Interviewer: Which surface of the target does this minibinder cover?

Designer: The target is an IrrE N-terminal-like domain-containing protein from Clostridia, and the binder covers an exposed strand edge, neighboring hydrophobic side chains and adjoining helices. All structures and binding effects here are computed estimates, with no experiment behind them.

Interviewer: The target sequence is: MELVFAILLRKGCVSIMISPERKKVIASIERLVAQFRTRNPFLLASYLDMEVIKRELPDGIAGLVAELYGSVMIILDPSLPDCEARYIVAHEIYHHLDEHPDLRLLKRTFFGDKYEYRSDLFAAALLIDEMPEEGETDVSFAARLGVPVRLVRLWFFPAA

The 64-residue starting binder is: MSKKKKKKREKIDKGIDKIIEFVEEEPDEIVDDPEGIIEVDIDGQPVRFELYNKNNIRRGEWEQ

Computed backbone of the complex, before any changes:
């Protein structure tokens, strides 16, 4: 599964192997890259009028996302590993693209896990822009790309 | 920076400070249960925010 999936994804085929959710998030990324010429989540957030800042947060809190006076603020604890910071920003970009702020609460209340899943798929697709090298483990691949291993596993090991 | 942009920035900074202050004052239920959008009143205006827990940074659990 992993090798066949990775080969098919690398070659830019095959609707049979890619779910509707994956197609939707890939299309969103293609539009963003066509417009802004980058996959860097921090640059994309800036172009989308989202502000990412670092502030020491209370114990146990890695990040905080709020809309204040029309601006979306992503506040990250400075102790957060870079891969997790990239994940949070990428995940929140999709929420920003996909929903009106007033509808976010309703969608989370009634469709929460589905919408969070799609945002995780978006983060995976955005941050994972390469295939593994021959013999590379998921841990080594994740480290090389600067993404959490769980995102690599999400992207390449759909529902075992 | 114009006076209008500076005033907006000051309001945003104050809002962030109040959100953090609220979280620090109510740590047990907020930090231990970061499932939803939290709403607080800041200067008469409701402000919504979401938290990421250091122990589980994922927003949702997708098990297939």
């Amino acid at each position: 599964m992993e090798l066949v999936f990775a080969i098919l994804l690398r070659k830019g085929c095959v609707s049979i192997m890619i779910s509707p959710e994956r197609k939707k998030v890939i299309a969103s990324i293609e539009r963003l890259v066509a417009q802004f010429r980058t996959r860097n989540p921090f640059l994309l957030a800036s172009y989308l009028d989202m502000e990412v800042i670092k502030r020491e947060l209370p114990d146990g809190i890695a990040g905080l996302v709020a809309e204040l006076y029309g601006s979306v603020m992503i506040i990250l604890d400075p102790s957060l590993p870079d891969c997790e910071a990239r994940y949070i920003v990428a995940h929140e970009i999709y929420h920003h693209l996909d929903e009106h702020p007033d509808l976010r609460l309703l969608k989370r209340t009634f469709f929460g896990d589905k919408y969070e899943y799609r945002s995780d798929l978006f983060a995976a697709a955005l941050l994972i822009d390469e295939m593994p090298e021959e013999g590379e483990t998921d841990v080594s691949f994740a480290a090389r790309l600067g993404v959490p291993v769980r995102l690599v596993r999400l992207w390449f090991f759909p529902a075992a | 920076m114009s006076k209008k942009k500076k005033k907006k920035r000051e309001k945003i900074d104050k809002g962030i400070d109040k959100i953090i202050e609220f979280v620090e004052e109510e740590p047990d239920e907020i930090v231990d249960d970061p499932e939803g959008i939290i709403e607080v009143d800041i200067d008469g205006q409701p402000v919504r925010f979401e938290l990421y827990n250091k122990n589980n940074i994922r927003r949702g659990e997708w098990e297939q």

What happens with the binder mutations K11A, I12S and G36N?

Designer: Binder Lys11 rests on target Tyr69, Ile12 on target Leu68 and Met73, and Gly36 grazes target Arg108. The variant is predicted to bind worse. Ala11 still reaches Tyr69, but Ser12 hardly meets the hydrophobic patch, a likely cost.

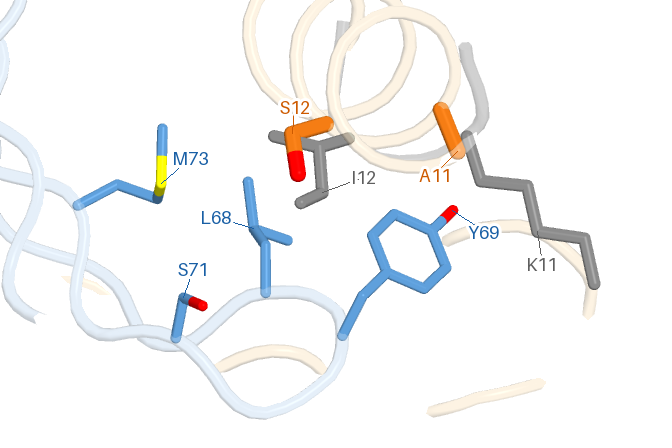
I12S and K11A near target Leu68, Tyr69 and Met73, with old side chains gray, new ones orange and target residues blue. In every panel, a dashed line is a polar contact in that particular model; only those that persist from model to model count as bonds in the text.

Interviewer: Each step builds on the best design so far, still the original. What about R9Y, Y52F and E61R?

Designer: Arg9 forms a salt bridge with target Glu51, and Glu61 skims target Asp113. Tyr52 pairs with the target's strand, covers its Val65 and Ile88, and hydrogen-bonds to its Glu92. Computed binding goes down. Phe52 keeps the pairing and packing but lacks the hydroxyl, and the salt bridge disappears; either loss could matter.

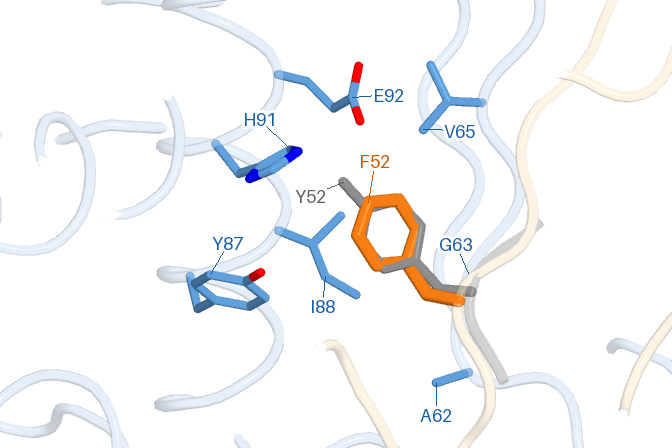
Y52F beside target Val65, Ile88 and Glu92.

Interviewer: And I12F, D17Y, L51F and Y52I?

Designer: Besides the Ile12 and Tyr52 contacts, Asp17 pairs with target Arg55, and Leu51 lies against target Ile61 and Leu64. This combination is predicted to bind far more weakly. Phe12 finds extra partners, but Tyr17 loses the salt bridge, Phe51 makes only glancing contact, and Ile52 misses target Val65 and Glu92. The losses probably add up.

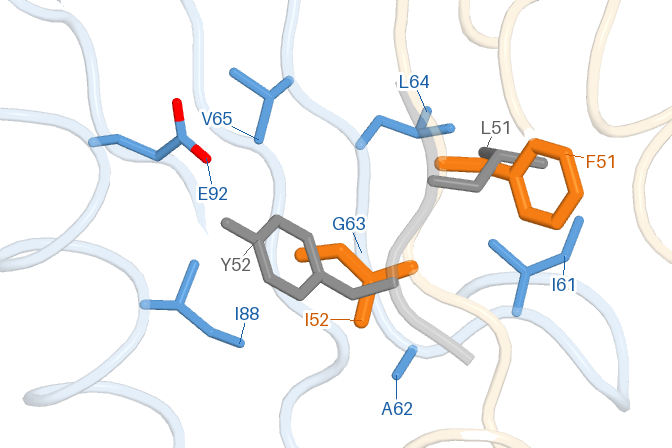
Y52I and L51F near target Ile61, Leu64, Val65 and Glu92.

Interviewer: Suppose L51F comes with K8E, K11V and V31Y.

Designer: Lys8 hydrogen-bonds to target Tyr69's backbone, Lys11 touches that residue too, and Val31 meets target Gly60 and Ile61. Computed binding stays about level, so nothing is kept. Glu8 loses the bond, but binder Lys4 supplies one, perhaps compensating. Phe51 again sits loosely, so it seems unlikely to explain the previous large drop alone.

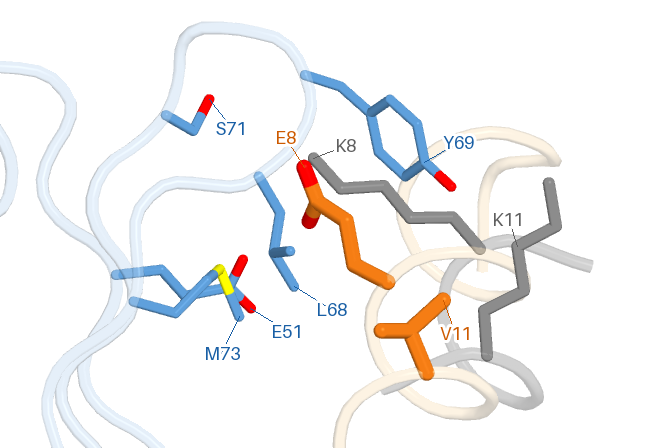
K8E and K11V near target Glu51, Leu68 and Tyr69, with the old binder laid onto the new pose.

Interviewer: What do K11Y, V23L and E50D do?

Designer: Lys11 contacts target Tyr69, and Val23 target Pro58. Glu50 pairs through its backbone with target Val65, but sits near the similarly charged target Glu92. The variant scores about the same and is set aside. Tyr11 keeps its partner and Leu23 shifts to target Ile61. Asp50 gains a salt bridge to target Lys107, yet the likely repulsion remains.

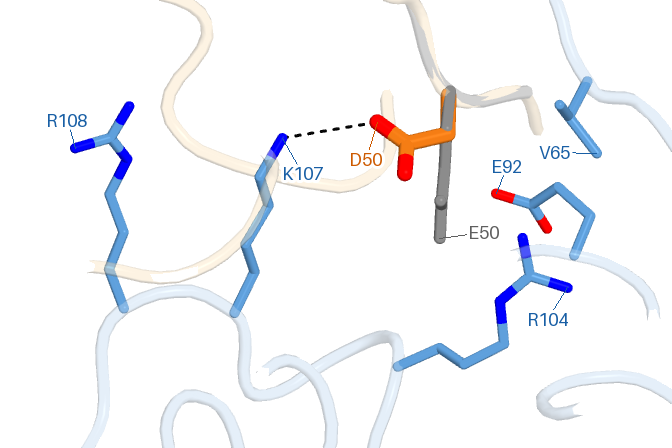
E50D near target Val65, Glu92 and Lys107.

Interviewer: How about R48D, F49Y, K54I and R58N?

Designer: Arg48 brushes the target's strand, Phe49 covers its Leu64 and Ala66, and Arg58 touches its Arg150. Lys54 forms a salt bridge with target Asp77 and a hydrogen bond with target Ser79. These mutations are predicted to impair binding severely. The model cannot place the binder reliably, so any explanation is tentative, but isoleucine cannot make lysine's polar links, and a hydroxyl may suit position 49's hydrophobic surroundings poorly.

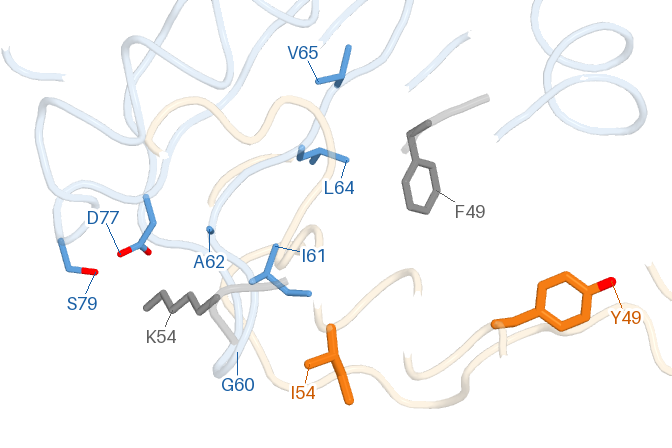
K54I and F49Y near target Leu64, Asp77 and Ser79, with the variant laid onto the earlier design's pose.

Interviewer: Then G15L, E50L, E61L and E63G?

Designer: Gly15 scarcely reaches target Leu68, Glu50 lies near target Glu92, Glu61 skims target Asp113, and Glu63 has no lasting partner. The design is predicted to bind better and becomes the best design so far, carrying all four forward. Leu15 covers target Leu68 and Tyr69. Leu50 keeps the strand pairing, removes the like charge and meets target Val65, Leu105 and Arg108. Both plausibly help, though neither is isolated.

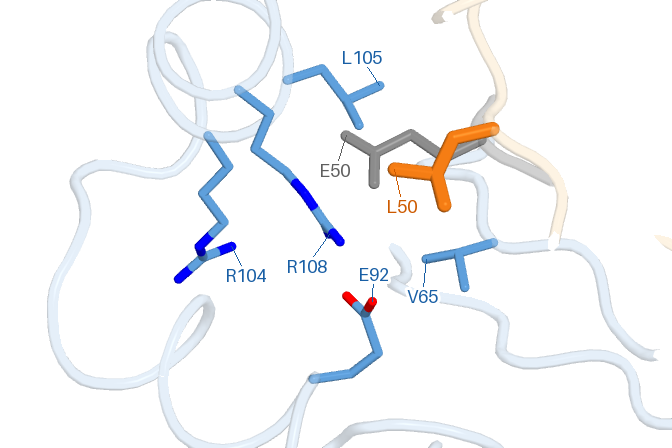
E50L among target Val65, Glu92, Leu105 and Arg108.

Interviewer: From there, what about I37L, K54R, I57L and L61M?

Designer: Ile37 touches target Leu105, Arg108 and Thr109, while Lys54 holds target Asp77 and Ser79. Ile57 nestles against target Ala62, Glu84, Tyr87 and Ile88, and Leu61 meets target Asp113. Computed binding is essentially unchanged, and the mutations are dropped. Arg54 preserves both polar links, as another long cation might. The other three lose contacts without an evident penalty.

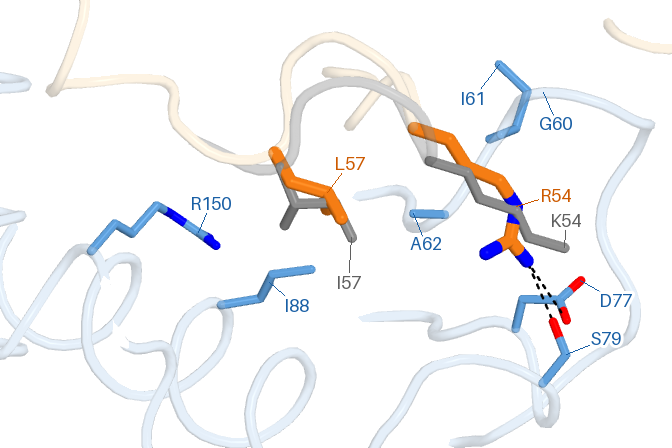
K54R and I57L near target Asp77, Ser79 and Ile88.

Interviewer: And I12G, I37M, R58K and L61I?

Designer: Ile12 sits on target Leu68, Tyr69 and Met73, and Arg58 grazes target Tyr87 and Arg150; Ile37 and Leu61 are as just described. This variant scores below the best design so far. Gly12 and Ile61 lose contact, and Met37 retains only target Leu105. Since positions 37 and 61 just tolerated thinner contacts, the missing side chain at 12 is the likelier cause.

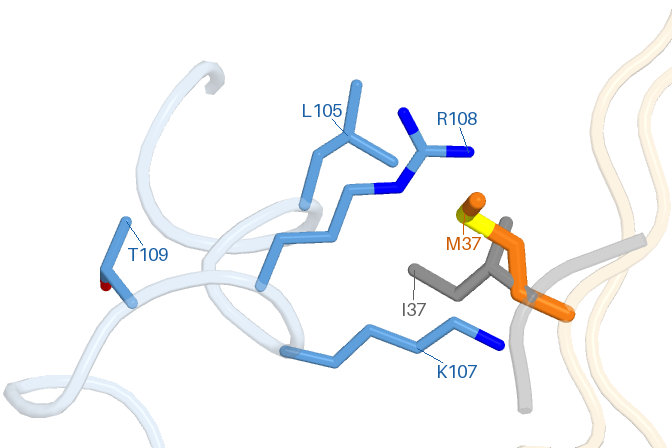
I37M near target Leu105, Arg108 and Thr109.

Interviewer: What follows from I16M, V23L, R59H and G60T?

Designer: Ile16 touches target Leu68 and Ile75, and Val23 target Pro58. Arg59 lies along target His91 and Glu116, and Gly60's backbone bonds to target Asp120. Computed binding falls. Met16 trades Leu68 for target Ile53 and Met73, His59 leaves His91, and Thr60 loses its bond. V23L appeared in a neutral step, so I suspect the others more.

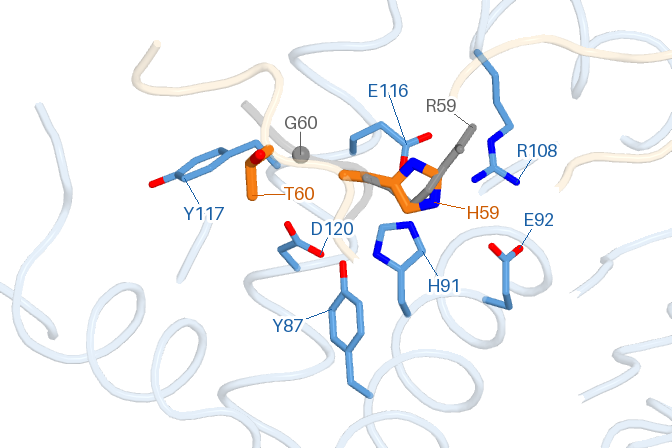
R59H and G60T near target His91, Glu116 and Asp120.

Interviewer: Consider R48F, L51P and I57L.

Designer: Arg48 lightly contacts the target's strand, Leu51 rests on its Ile61 and Leu64, and Ile57 lies against its Tyr87 and Ile88, among others. The result is predicted to bind much worse. Phe48 gains a backbone bond to target Glu67, while Leu57 and Pro51 lose packing. Proline is the main suspect: it lacks an amide hydrogen and can distort the strand that pairs with the target.

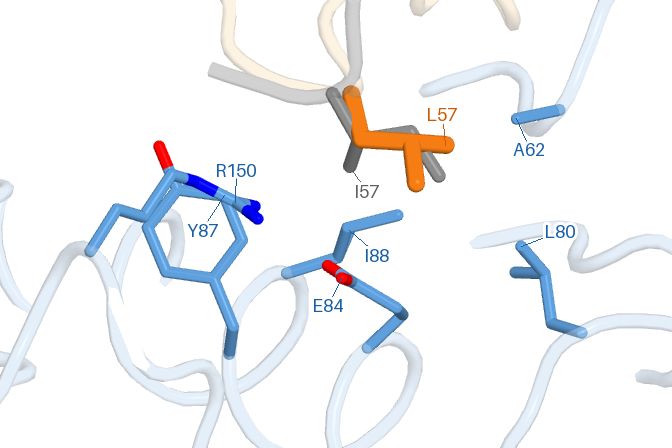
I57L near target Glu84, Tyr87 and Ile88.

Interviewer: What about K8P, Q45R and Y52F?

Designer: Lys8 hydrogen-bonds to target Tyr69 and Ser71, Gln45 to target Tyr69, and Tyr52 to target Glu92. The mutations are predicted to impair binding. Arg45 preserves its contacts, but Pro8 and Phe52 lose those bonds. Y52F has now accompanied two declines, suggesting that the hydroxyl matters, though it never changes alone.

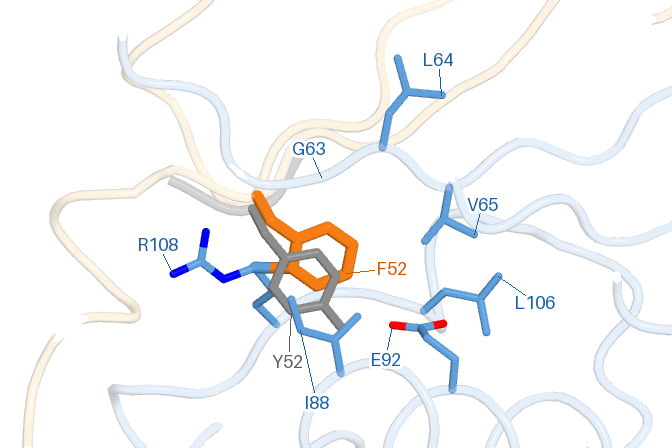
Y52F near target Val65, Ile88 and Glu92.

Interviewer: And V23T with I30V?

Designer: Val23 leans on target Pro58, while Ile30 has no stable partner. The pair is predicted to bind more weakly. Thr23 moves to target Ile61, and Val30 just brushes it. Leucine made the same move in a neutral step, so threonine's polarity may be the problem, though the contacts don't settle it.

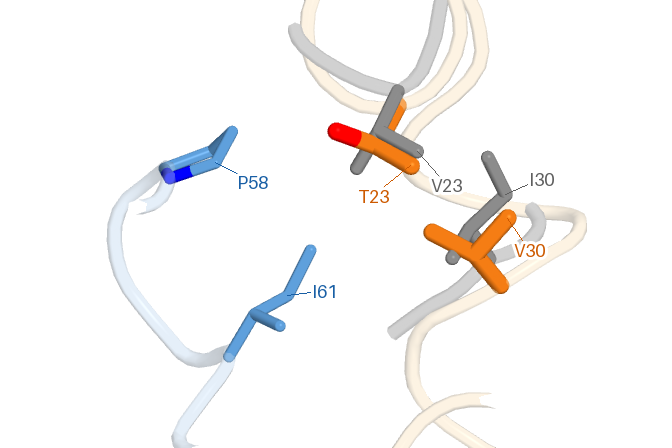
V23T and I30V beside target Pro58 and Ile61.

Interviewer: How do K11H, V23E and F49S fare?

Designer: Lys11 meets target Tyr69, Val23 target Pro58, and Phe49 target Leu64 and Ala66. Computed binding drops sharply. His11 adds a hydrogen bond to Tyr69, but Glu23 and Ser49 hardly engage the target. Swapping two hydrophobic side chains for a charged one and a small polar one probably leaves this surface poorly covered.

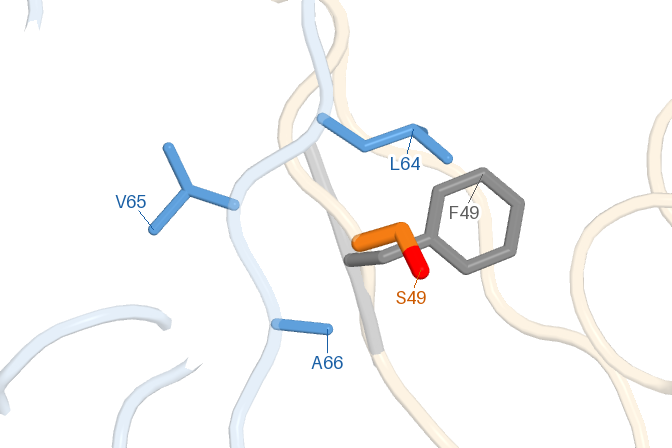
F49S near target Leu64, Val65 and Ala66.

Interviewer: What of I37K, K54H, R59Y and W62E?

Designer: Ile37 and Arg59 lie against the target's helices, and Lys54 holds its Asp77 and Ser79. Trp62 bonds to target Asp120 and covers target Arg150, Leu151 and Leu154. The variant is predicted to bind worse. Lys37, Tyr59 and Glu62 all lose touch, and the shorter, mostly neutral His54 misses Asp77 and Ser79. Any of these could contribute.

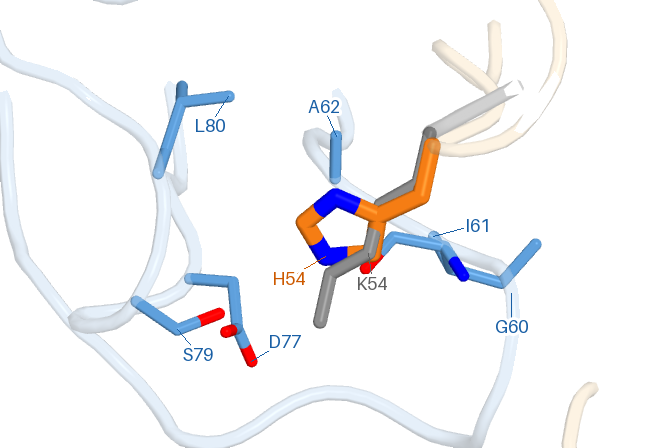
K54H near target Gly60, Asp77 and Ser79.

Interviewer: And I12H, F49M, L50Q and W62Q?

Designer: Ile12, Phe49 and Leu50 cover hydrophobic target residues including Leu68, Leu64 and Val65, respectively, and Trp62 lies by target Arg150. Computed binding goes down. Met49 keeps its partners, but His12 turns to target Glu51, Gln50 retains only backbone pairing, and Gln62 disengages. Lost hydrophobic cover is the likely reason.

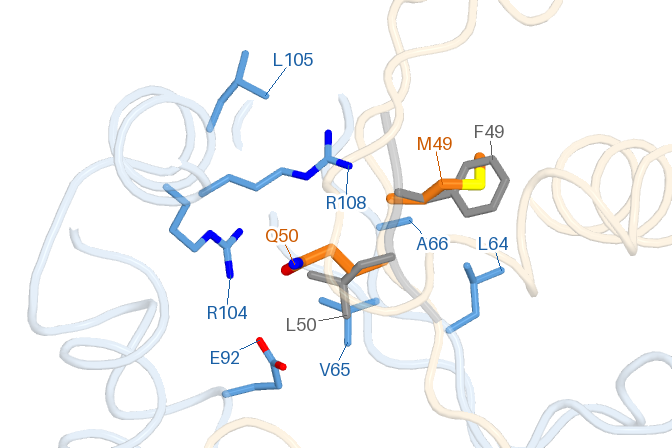
L50Q and F49M near target Leu64, Val65 and Leu105.

Interviewer: What happens with P27I, Q45R and I57L?

Designer: Pro27 makes no lasting contact, Gln45 bonds to target Tyr69, and Ile57 lies against target Ala62, Glu84, Tyr87 and Ile88. This design is predicted to bind more tightly, and all three are kept. Ile27 reaches target Pro58 and Ile61, while Arg45 and Leu57 largely preserve contacts. Binder Arg58 also gains a salt bridge to target Glu84. Q45R and I57L both appeared in steps without gains, so Ile27's added packing is a plausible, unproven cause.

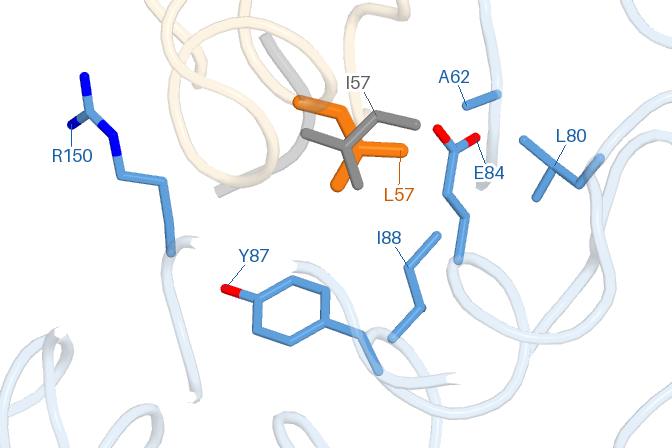
I57L near target Glu84, Tyr87 and Ile88.

Interviewer: On that background, what about V31L and W62Y?

Designer: Val31 just skims target Asp59. Trp62 now lies by target Cys83, Pro148 and Val149 and hydrogen-bonds to target Glu84. The pair is predicted to improve binding, and both are kept. Leu31 reaches target Gly60, while Tyr62 keeps the bond and rests against Glu84 and Pro148. A closer fit at either position could be responsible.

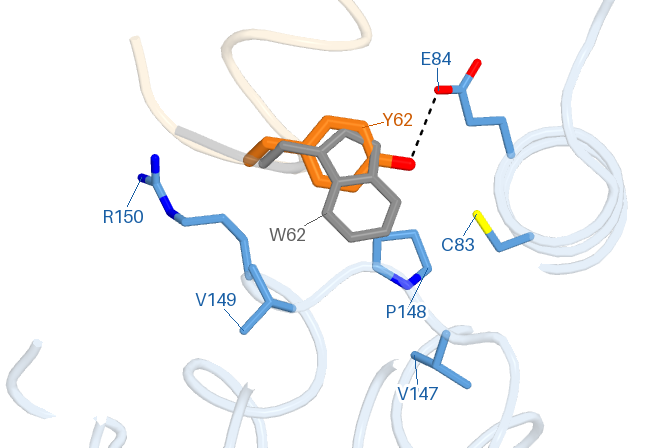
W62Y near target Cys83, Glu84 and Pro148.

Interviewer: Which design comes out best overall?

Designer: That one, which is predicted to bind far better than the start. It carries G15L, P27I, V31L, Q45R, E50L, I57L, E61L, W62Y and E63G.

Its sequence is: MSKKKKKKREKIDKLIDKIIEFVEEEIDEILDDPEGIIEVDIDGRPVRFLLYNKNNLRRGLYGQ

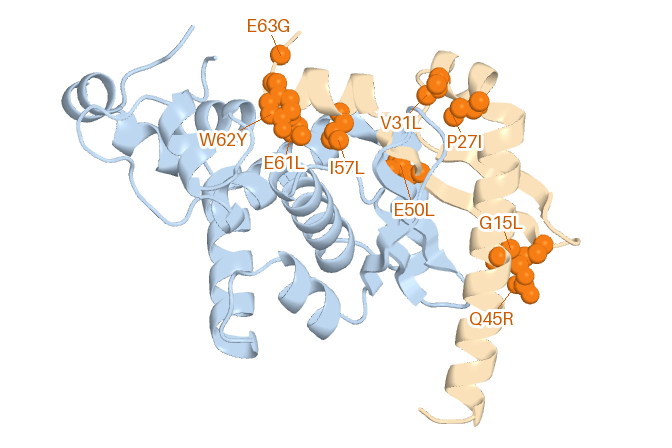
The whole final complex, with the target pale blue, the binder pale orange and side chains that differ from the start as orange spheres.

Interviewer: So what does this target want from a binder?

Designer: The predictions favor a strand paired with target residues 62 to 65, with hydrophobic side chains at binder positions 49 to 51 and tyrosine at 52 reaching target Glu92. Beside it, they favor a helix with aliphatic residues at 12, 15, 16, 23 and 27, covering the target from Leu68 and Tyr69 to Pro58 and Ile61. Binder position 54 suits lysine or arginine facing target Asp77, 57 an aliphatic residue, and 62 an aromatic hydrogen-bond donor near target Glu84.

They disfavor proline in the pairing strand, an acid at 50, and tiny or polar residues at 12, 23 and 49. Because the mutations come in groups, each single-position preference remains an inference.